# Side-chain changes in a minibinder against a type VI secretion protein

The target was a type VI secretion protein from Enterobacterales.

Target sequence: MNYKTITLILLLSVPAIAKDRNDTVMQDNNLENFALSICLAKGFTDSAVKEYAFSASGAYVEQGSYPAEAYEEADELAKKFLAKKYHSKEGTSELIVMKCIDLSRSNELQEIKNKYEHLAVETALP

Starting binder sequence: DEERREERREIARAFAKIFVEANKDDMPPEKRDAILEQVDPTIDEAERELGRDITPLELADILFEAKR

Here is the predicted structure of the unmutated complex.
């Protein structure tokens, strides 16, 4: 009797135990991953690539807790990185993936993250 | 949490602006303006029908359909 009751409680709590990855250190990458995703979405011209990258950016916004201004600043930074000139010896490639990875690792993006992370923690306070 | 709800709406509006800019080469200006004008009505309609705000991922799907 008691073991079946305990088992049922554990089964019911398993989906909640998924912990939804809120507030963990690995969740600290949501802004970086948004920036990477939006950079890819802006840099590539292929419609399917844009769609997949934009969907990823939406998922990272959904998982994050940053205010709108953080995403707007990350988007502006992505435009700046895409405008950079990287040396490609082979011709047509803009090295878009490389630019977007550099964006996601940049000090400038970390500064944006730091600027808004305190606001994200206090989202419920006026 | 009403402040949290308004923040999600601000995020959705910002996301739509980012989308329209990222796809501006594929959209004439009138279409871009029309999409941006429809963001708030779309959020309001989703809230009435779903009892919640649409998610950014759901919004992305709607925006791509509207781009066609």
């Amino acid at each position: 009797m008691n073991y079946k009751t305990i088992t049922l409680i554990l089964l019911l709590s398993v989906p909640a135990i998924a912990k939804d990855r809120n507030d963990t250190v690995m969740q600290d990458n949501n802004l970086e991953n948004f920036a990477l995703s939006i950079c890819l979405a802006k840099g590539f011209t292929d419609s399917a690539v844009k769609e997949y990258a934009f969907s990823a950016s939406g998922a990272y916004v959904e998982q994050g807790s940053y205010p709108a201004e953080a995403y707007e600043e990350a988007d502006e930074l992505a435009k700046k990185f895409l405008a950079k000139k990287y040396h490609s010896k082979e011709g047509t490639s803009e090295l878009i993936v490389m630019k977007c990875i550099d964006l996601s690792r940049s000090n400038e993006l970390q500064e944006i993250k730091n600027k808004y992370e305190h606001l994200a923690v206090e989202t419920a306070l006026p | 949490d009403e402040e949290r709800r308004e923040e999600r709406r601000e995020i959705a509006r910002a996301f739509a602006k980012i989308f329209v800019e990222a796809n501006k080469d594929d959209m004439p200006p009138e279409k871009r303006d029309a999409i941006l004008e429809q963001v708030d009505p779309t959020i309001d309609e989703a809230e009435r029908e779903l009892g919640r705000d649409i998610t950014p991922l759901e919004l992305a799907d709607i925006l791509f359909e509207a781009k066609r």

All structures and binding outcomes described here were computed rather than measured.

## Along the binder's first helix

The first design made the change E21W. Binder Glu21 had formed a salt bridge with target Lys79 while lying near the like charge of target Asp75. The predicted outcome for binding was a steep decline. The variant could not be placed reliably on the target, so the tryptophan's contacts were unknown. Losing the salt bridge and adding a bulky ring may both have hurt. The starting sequence remained the working design.

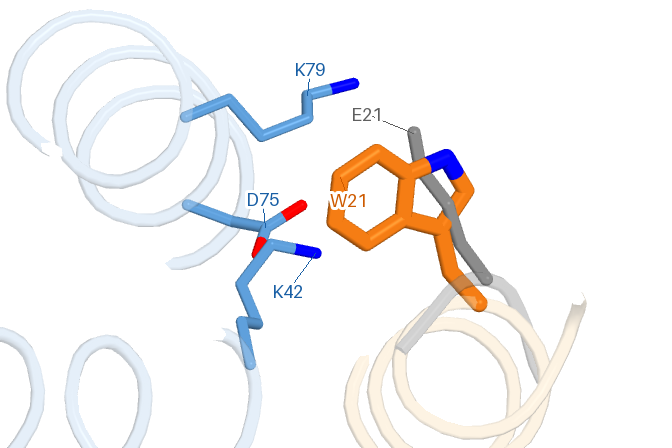
E21W overlaid on the earlier pose, with the old side chain gray, the new one orange, and target Lys42, Asp75 and Lys79 blue. These views use one predicted model apiece and draw its polar contacts as dashes; the description keeps to bonds found in a majority of the models.

E7H replaced binder Glu7, which had no consistent contact with the target. When it was modeled, the stability of the complex was essentially unaffected. His7 only grazed target Tyr66 and Pro67, probably too lightly to matter, and the change was not kept.

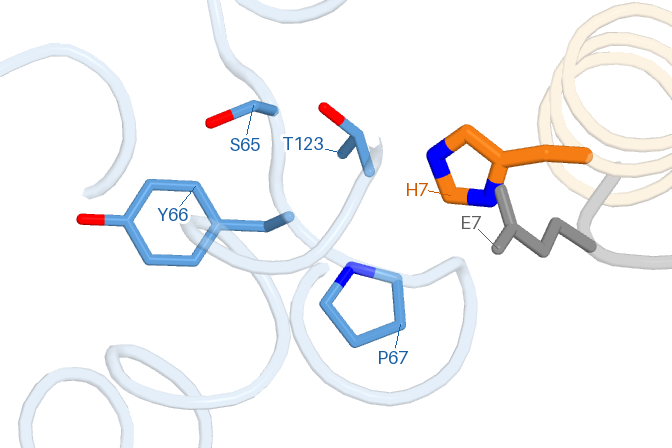
E7H beside target Ser65, Tyr66, Pro67 and Thr123.

N23R put a long, positive side chain in place of binder Asn23, which had brushed target Lys50. What it produced was weaker predicted binding. Arg23 skimmed target Phe54, and the backbone hydrogen bond from binder Ala22 to target Lys50 disappeared, as did binder Phe64's packing against target Phe54. Asparagine may have suited the local geometry supporting that bond, and it was retained.

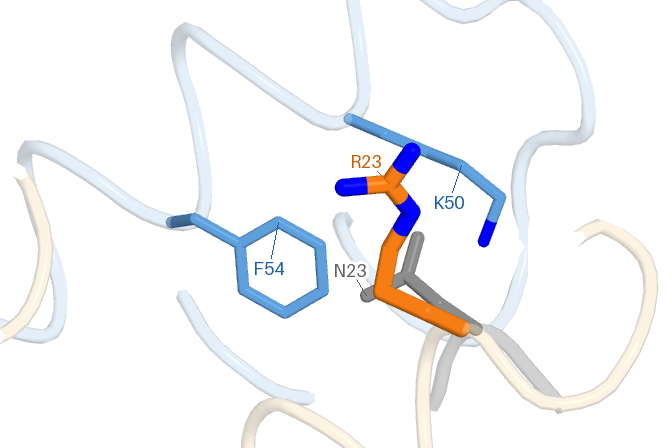
N23R with target Lys50 and Phe54.

E10F introduced an aromatic ring at binder Glu10, previously in light contact with target Ala68. In summary, the prediction was a major setback, and the change was dropped. No dependable bound arrangement emerged, leaving no contacts to explain why so peripheral a residue mattered.

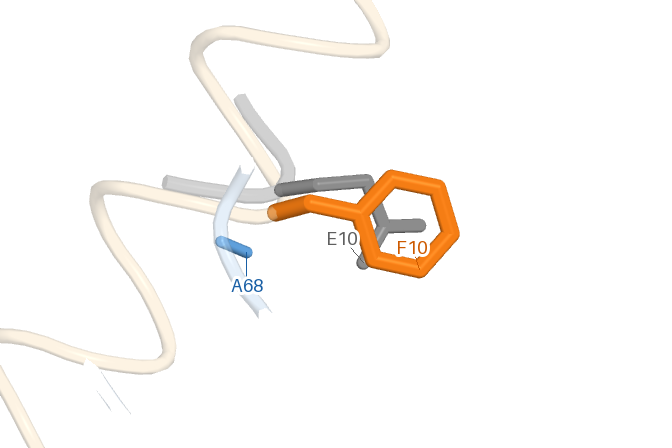
E10F overlaid on the earlier pose, near target Ala68.

E21I exchanged binder Glu21, the salt-bridge partner of target Lys79, for a branched hydrophobic residue. Given this change, the binder was expected to bind worse. It adopted a different pose, with Ile21 against target Ile101 and a backbone hydrogen bond to target Arg105. Neither isoleucine nor tryptophan can pair with a lysine's charge as glutamate does, which suggested that Glu21 helped set the pose. It stayed.

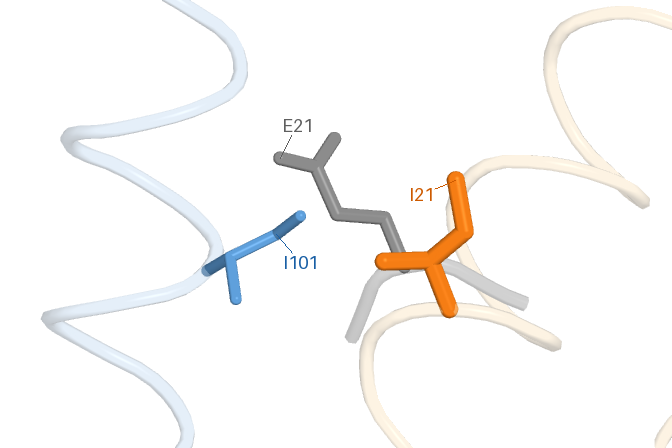
E21I near target Ile101, with the old binder overlaid on the new pose.

R4Y altered binder Arg4, near the start of the helix and without a steady target partner. The predicted result was that this variant bound worse. Tyr4 found no partner either, although the pose shifted. Direct contacts did not account for the decline, and Arg4 was kept.

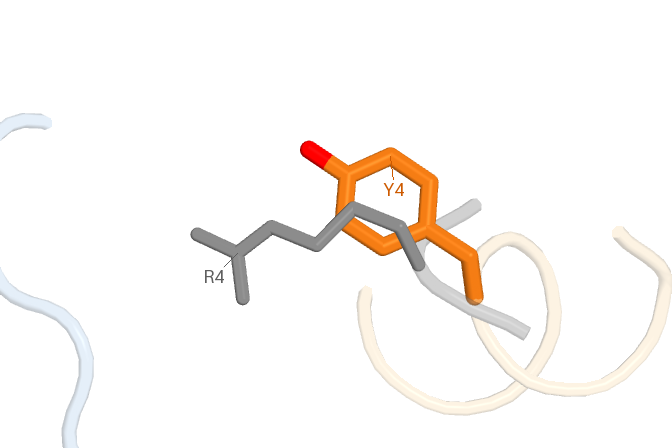
R4Y, with the old binder overlaid on the new pose.

The change E7K reversed the charge at binder position 7, where glutamate had made no lasting contact. The computed outcome for binding was an improvement. Lys7 had no steady contact in this model either, but a salt bridge appeared elsewhere, between binder Arg68 and target Glu51. The target's face carries several acidic residues, so a less negative binder may have suited it; the mostly neutral histidine would have moved the charge only half as far. E7K entered the working design.

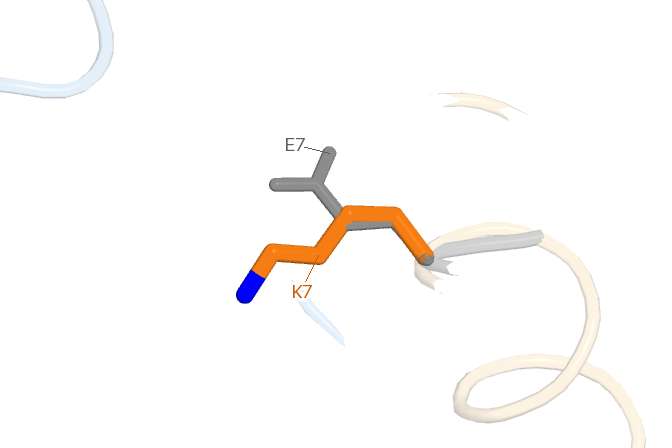
E7K, with the old binder superimposed on the new pose.

## Around target Phe54 and Lys50

F19M substituted a flexible side chain for binder Phe19, which had rested against target Phe54. When it was modeled, the complex was about as stable as with the working design. Met19 still met Phe54, in a shifted pose. Among other rearrangements, binder Thr55 gained a hydrogen bond to target Glu62, while binder Phe64 lost its packing. Gains and losses may have canceled, and the change was set aside.

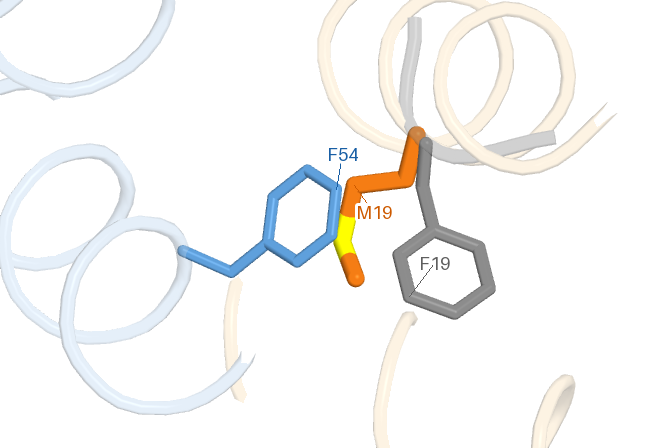
F19M beside target Phe54.

N23D placed a negative charge at binder Asn23, which lightly touched target Lys50 and Phe54 in the working design. It produced weaker binding in the prediction. Despite their opposite charges, Asp23 only brushed Lys50. The pose moved, and binder Ala22 again lost its backbone hydrogen bond to that lysine. Replacements of either charge had now cost this bond, suggesting that the neutral amide helped preserve it, and Asn23 stayed.

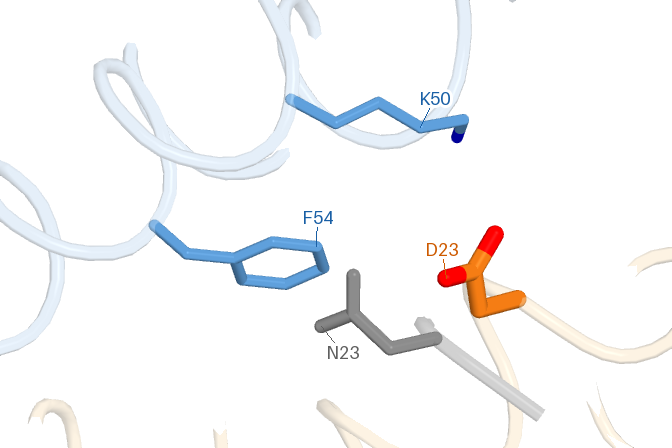
N23D with target Lys50 and Phe54.

F19Y added a hydroxyl to binder Phe19, the ring lying against target Phe54. This amounted to a predicted setback and was not adopted. Tyr19 kept the Phe54 contact, but the pose shifted and binder Pro56 and Phe64 lost packing. Methionine had caused the same losses without a penalty, so they were not a sufficient explanation. Possibly the polar hydroxyl was poorly accommodated where two nonpolar side chains had been acceptable.

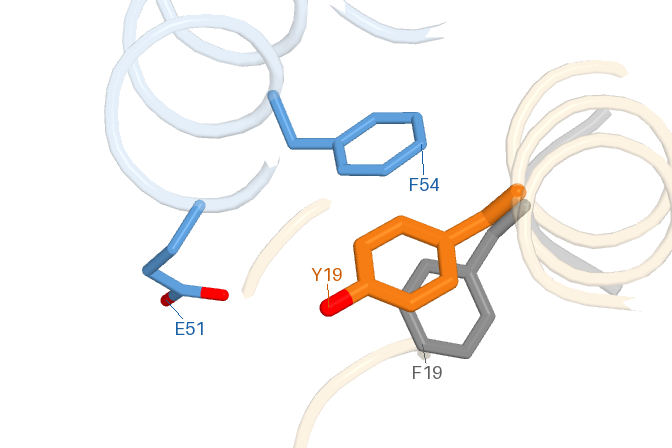
F19Y near target Glu51 and Phe54.

## The third helix and the loop before it

E58R reversed the charge of binder Glu58, a third-helix residue with no regular target contact. With this change, the binder was predicted to hold the target less well. Arg58 did not engage the target, and the bridge from binder Arg68 to target Glu51 was lost, which may have contributed. Extra positive charge evidently did not help everywhere, and Glu58 was retained.

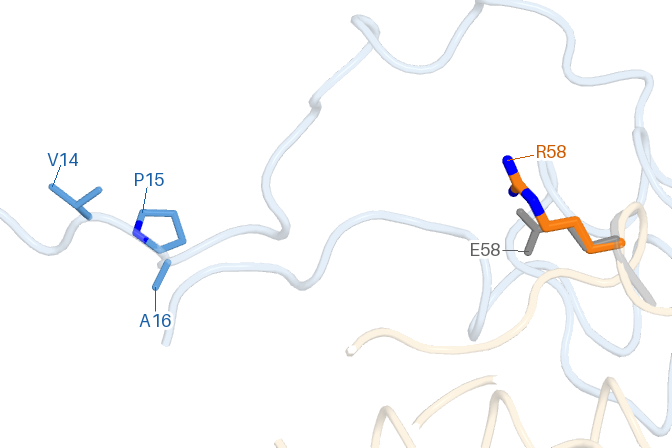
E58R with target Val14, Pro15 and Ala16.

F64Y added a hydroxyl to binder Phe64, which had lain against target Glu51 and Phe54. As modeled, this variant bound about the same. Tyr64 preserved both contacts and added hydrogen bonds to the backbone of target Lys50 and Glu51. Such bonds replace ones made to water, which may be why they brought no net gain. The working design kept phenylalanine.

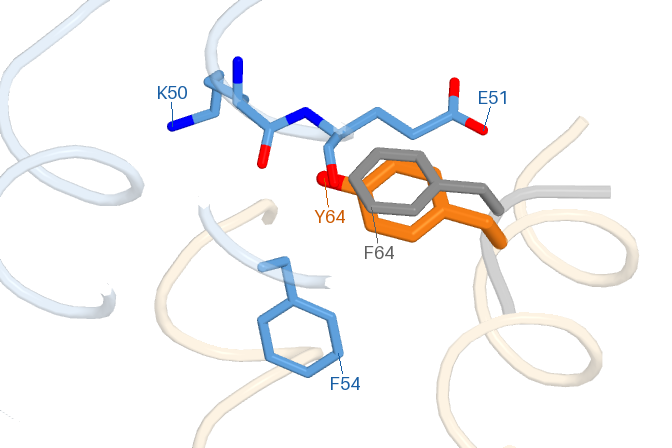
F64Y beside target Lys50, Glu51 and Phe54.

Another change, F64R, removed that same binder ring from target Glu51 and Phe54. The predicted outcome was no real difference in binding. Arg64 packed against Glu51 alone. A positive charge near that acid may have offset the lost aromatic contact, although no salt bridge was seen. The change was not carried forward.

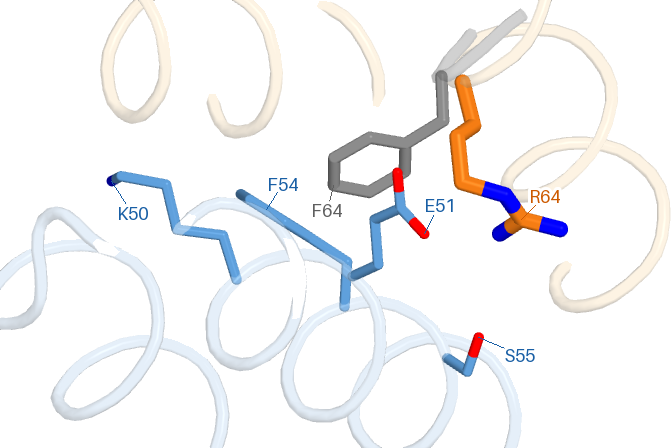
F64R with target Lys50, Glu51, Phe54 and Ser55.

E65R switched the charge of neighboring binder Glu65, which lacked a stable target contact. When it was modeled, the complex was largely unaffected. Arg65 also stayed unengaged, probably facing solvent, and the working design was left as it was.

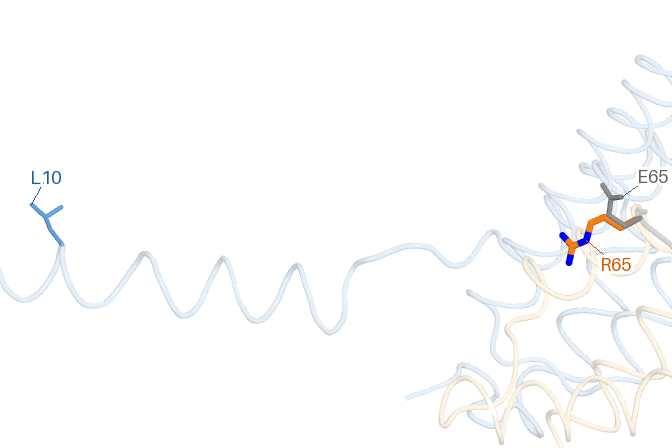
E65R near target Leu10.

E65Y put an aromatic ring at the same unengaged binder position. What it produced was weaker computed binding, and it was discarded. Tyr65 just reached target Glu51, and the pose shifted: despite some new contacts, binder Pro56, Leu57 and Phe64 came away from target Gly58, Ser55 and Glu51, respectively. Since glutamate and arginine were both tolerated, this position seemed to prefer a flexible, well-hydrated side chain.

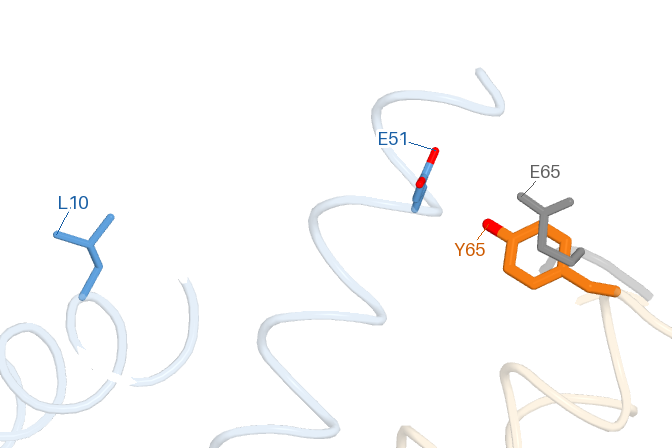
E65Y with target Leu10 and Glu51.

D53P changed binder Asp53, which sat in the loop before the third helix and had no persistent target contact. The prediction, in short, was an improvement. Pro53 made no steady contact either, while binder Ala22 gained packing against target Lys42. Proline restricts the backbone, so it may have steadied the loop leading to the binder's contact residues Thr55, Pro56 and Leu57. The working design became E7K+D53P.

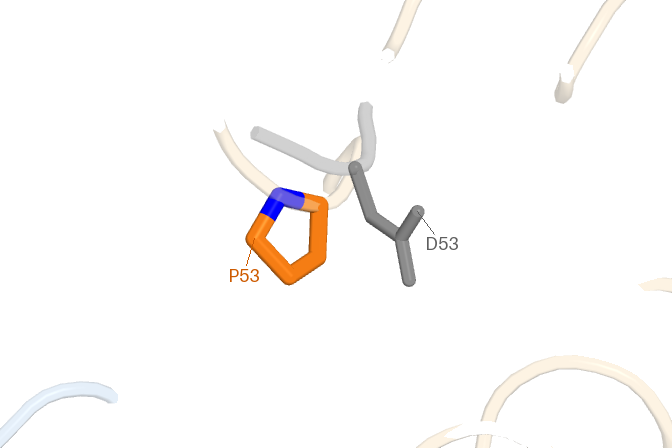
Close-up of D53P in the binder.

## The first and second helices

A22V enlarged binder Ala22, which touched target Lys42 and Phe54 and made the backbone hydrogen bond to target Lys50. Given valine, the binder was expected to bind better. Val22 kept the hydrogen bond and packed against target Ala41 instead. Elsewhere, binder Phe15 reached target Val61, and binder Ala60 met target Phe54. The two extra methyl groups plausibly filled spare room and seated the binder more snugly. The working design became E7K+D53P+A22V.

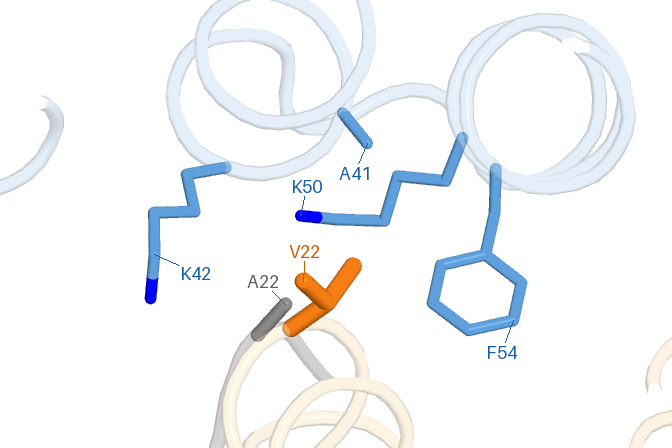
A22V among target Ala41, Lys42, Lys50 and Phe54.

A34R lengthened binder Ala34, a second-helix residue with no settled contact on the target. This variant was predicted to bind about equally well. Arg34 gained no partner, presumably because it lay outside the interface, and it was not kept.

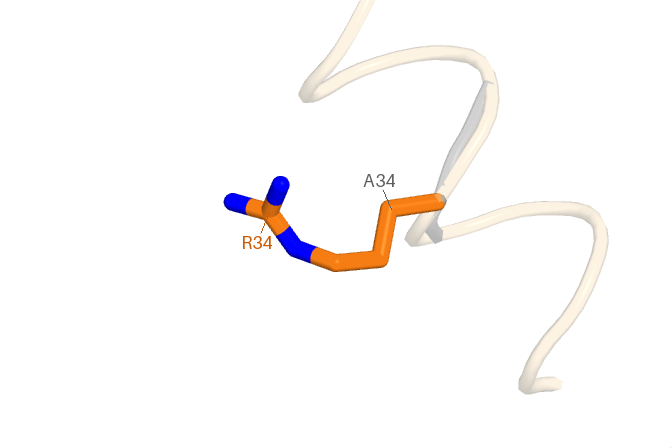
A34R, with the old binder overlaid on the new pose.

The change K17R preserved the positive charge of binder Lys17, a first-helix residue that had not consistently touched the target. The modeled outcome for binding was little or no change. Arg17 formed a salt bridge with target Glu72, while binder Arg8 lost its contact with target Leu125. Exposed salt bridges often contribute little, and the lost packing may have offset any gain. Lys17 stayed.

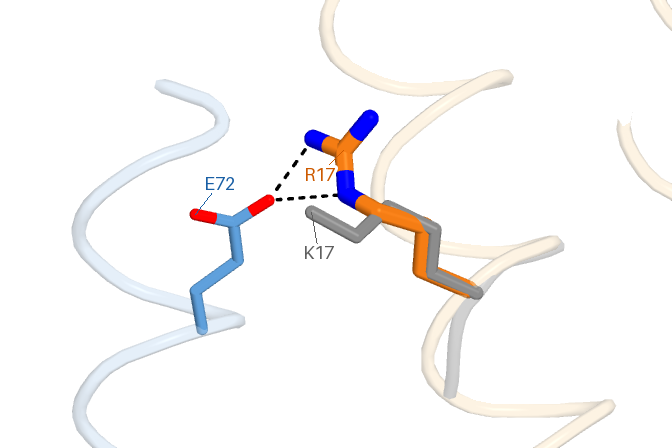
K17R beside target Glu72.

## The interface as a whole

The best design was E7K+A22V+D53P, predicted to bind far better than the starting binder, with a confidently modeled interface.

Final binder sequence: DEERREKRREIARAFAKIFVEVNKDDMPPEKRDAILEQVDPTIDEAERELGRPITPLELADILFEAKR

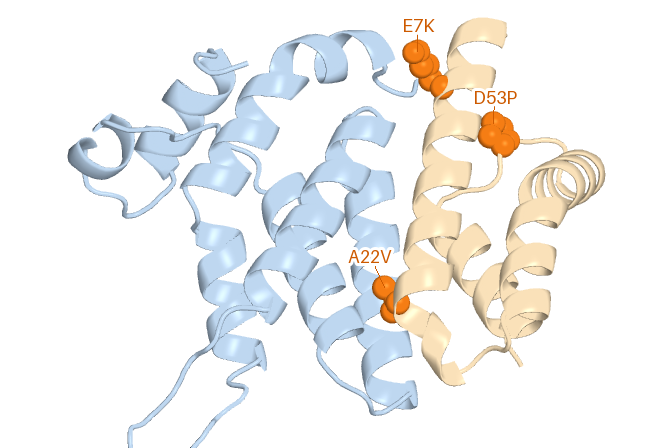
The whole final complex, with the target pale blue, the binder pale orange, and the side chains changed by E7K+A22V+D53P as orange spheres.

The predictions favored a nonpolar stripe along the binder's first helix. Ile11 and Ala14 met target Ala68, Phe15 spanned target Phe34, Phe54, Ser57, Gly58 and Val61, and Ile18 lay against target Ile38, Tyr71 and Asp75. Binder position 19 suited phenylalanine or methionine against target Phe54. Position 22 favored valine over alanine, with its backbone bonded to target Lys50.

A second strip, binder Thr55, Pro56, Leu57, Ala60 and Phe64, covered the target helix from Glu51 to Glu62, and position 64 also accepted tyrosine or arginine. Outside these strips, the models preferred proline at binder loop position 53 and lysine at position 7, which touched target Thr123 in the final complex.

The predictions argued against hydrophobic replacements for binder Glu21, even though its salt bridge was not among the final contacts. They also disfavored charged residues at binder position 23, arginine at 58, tyrosine at 19, and the aromatic rings tried at peripheral positions 4, 10 and 65. Overall, they favored preserving the nonpolar core and its pose, whereas an added hydrogen bond or salt bridge did not reliably improve predicted binding.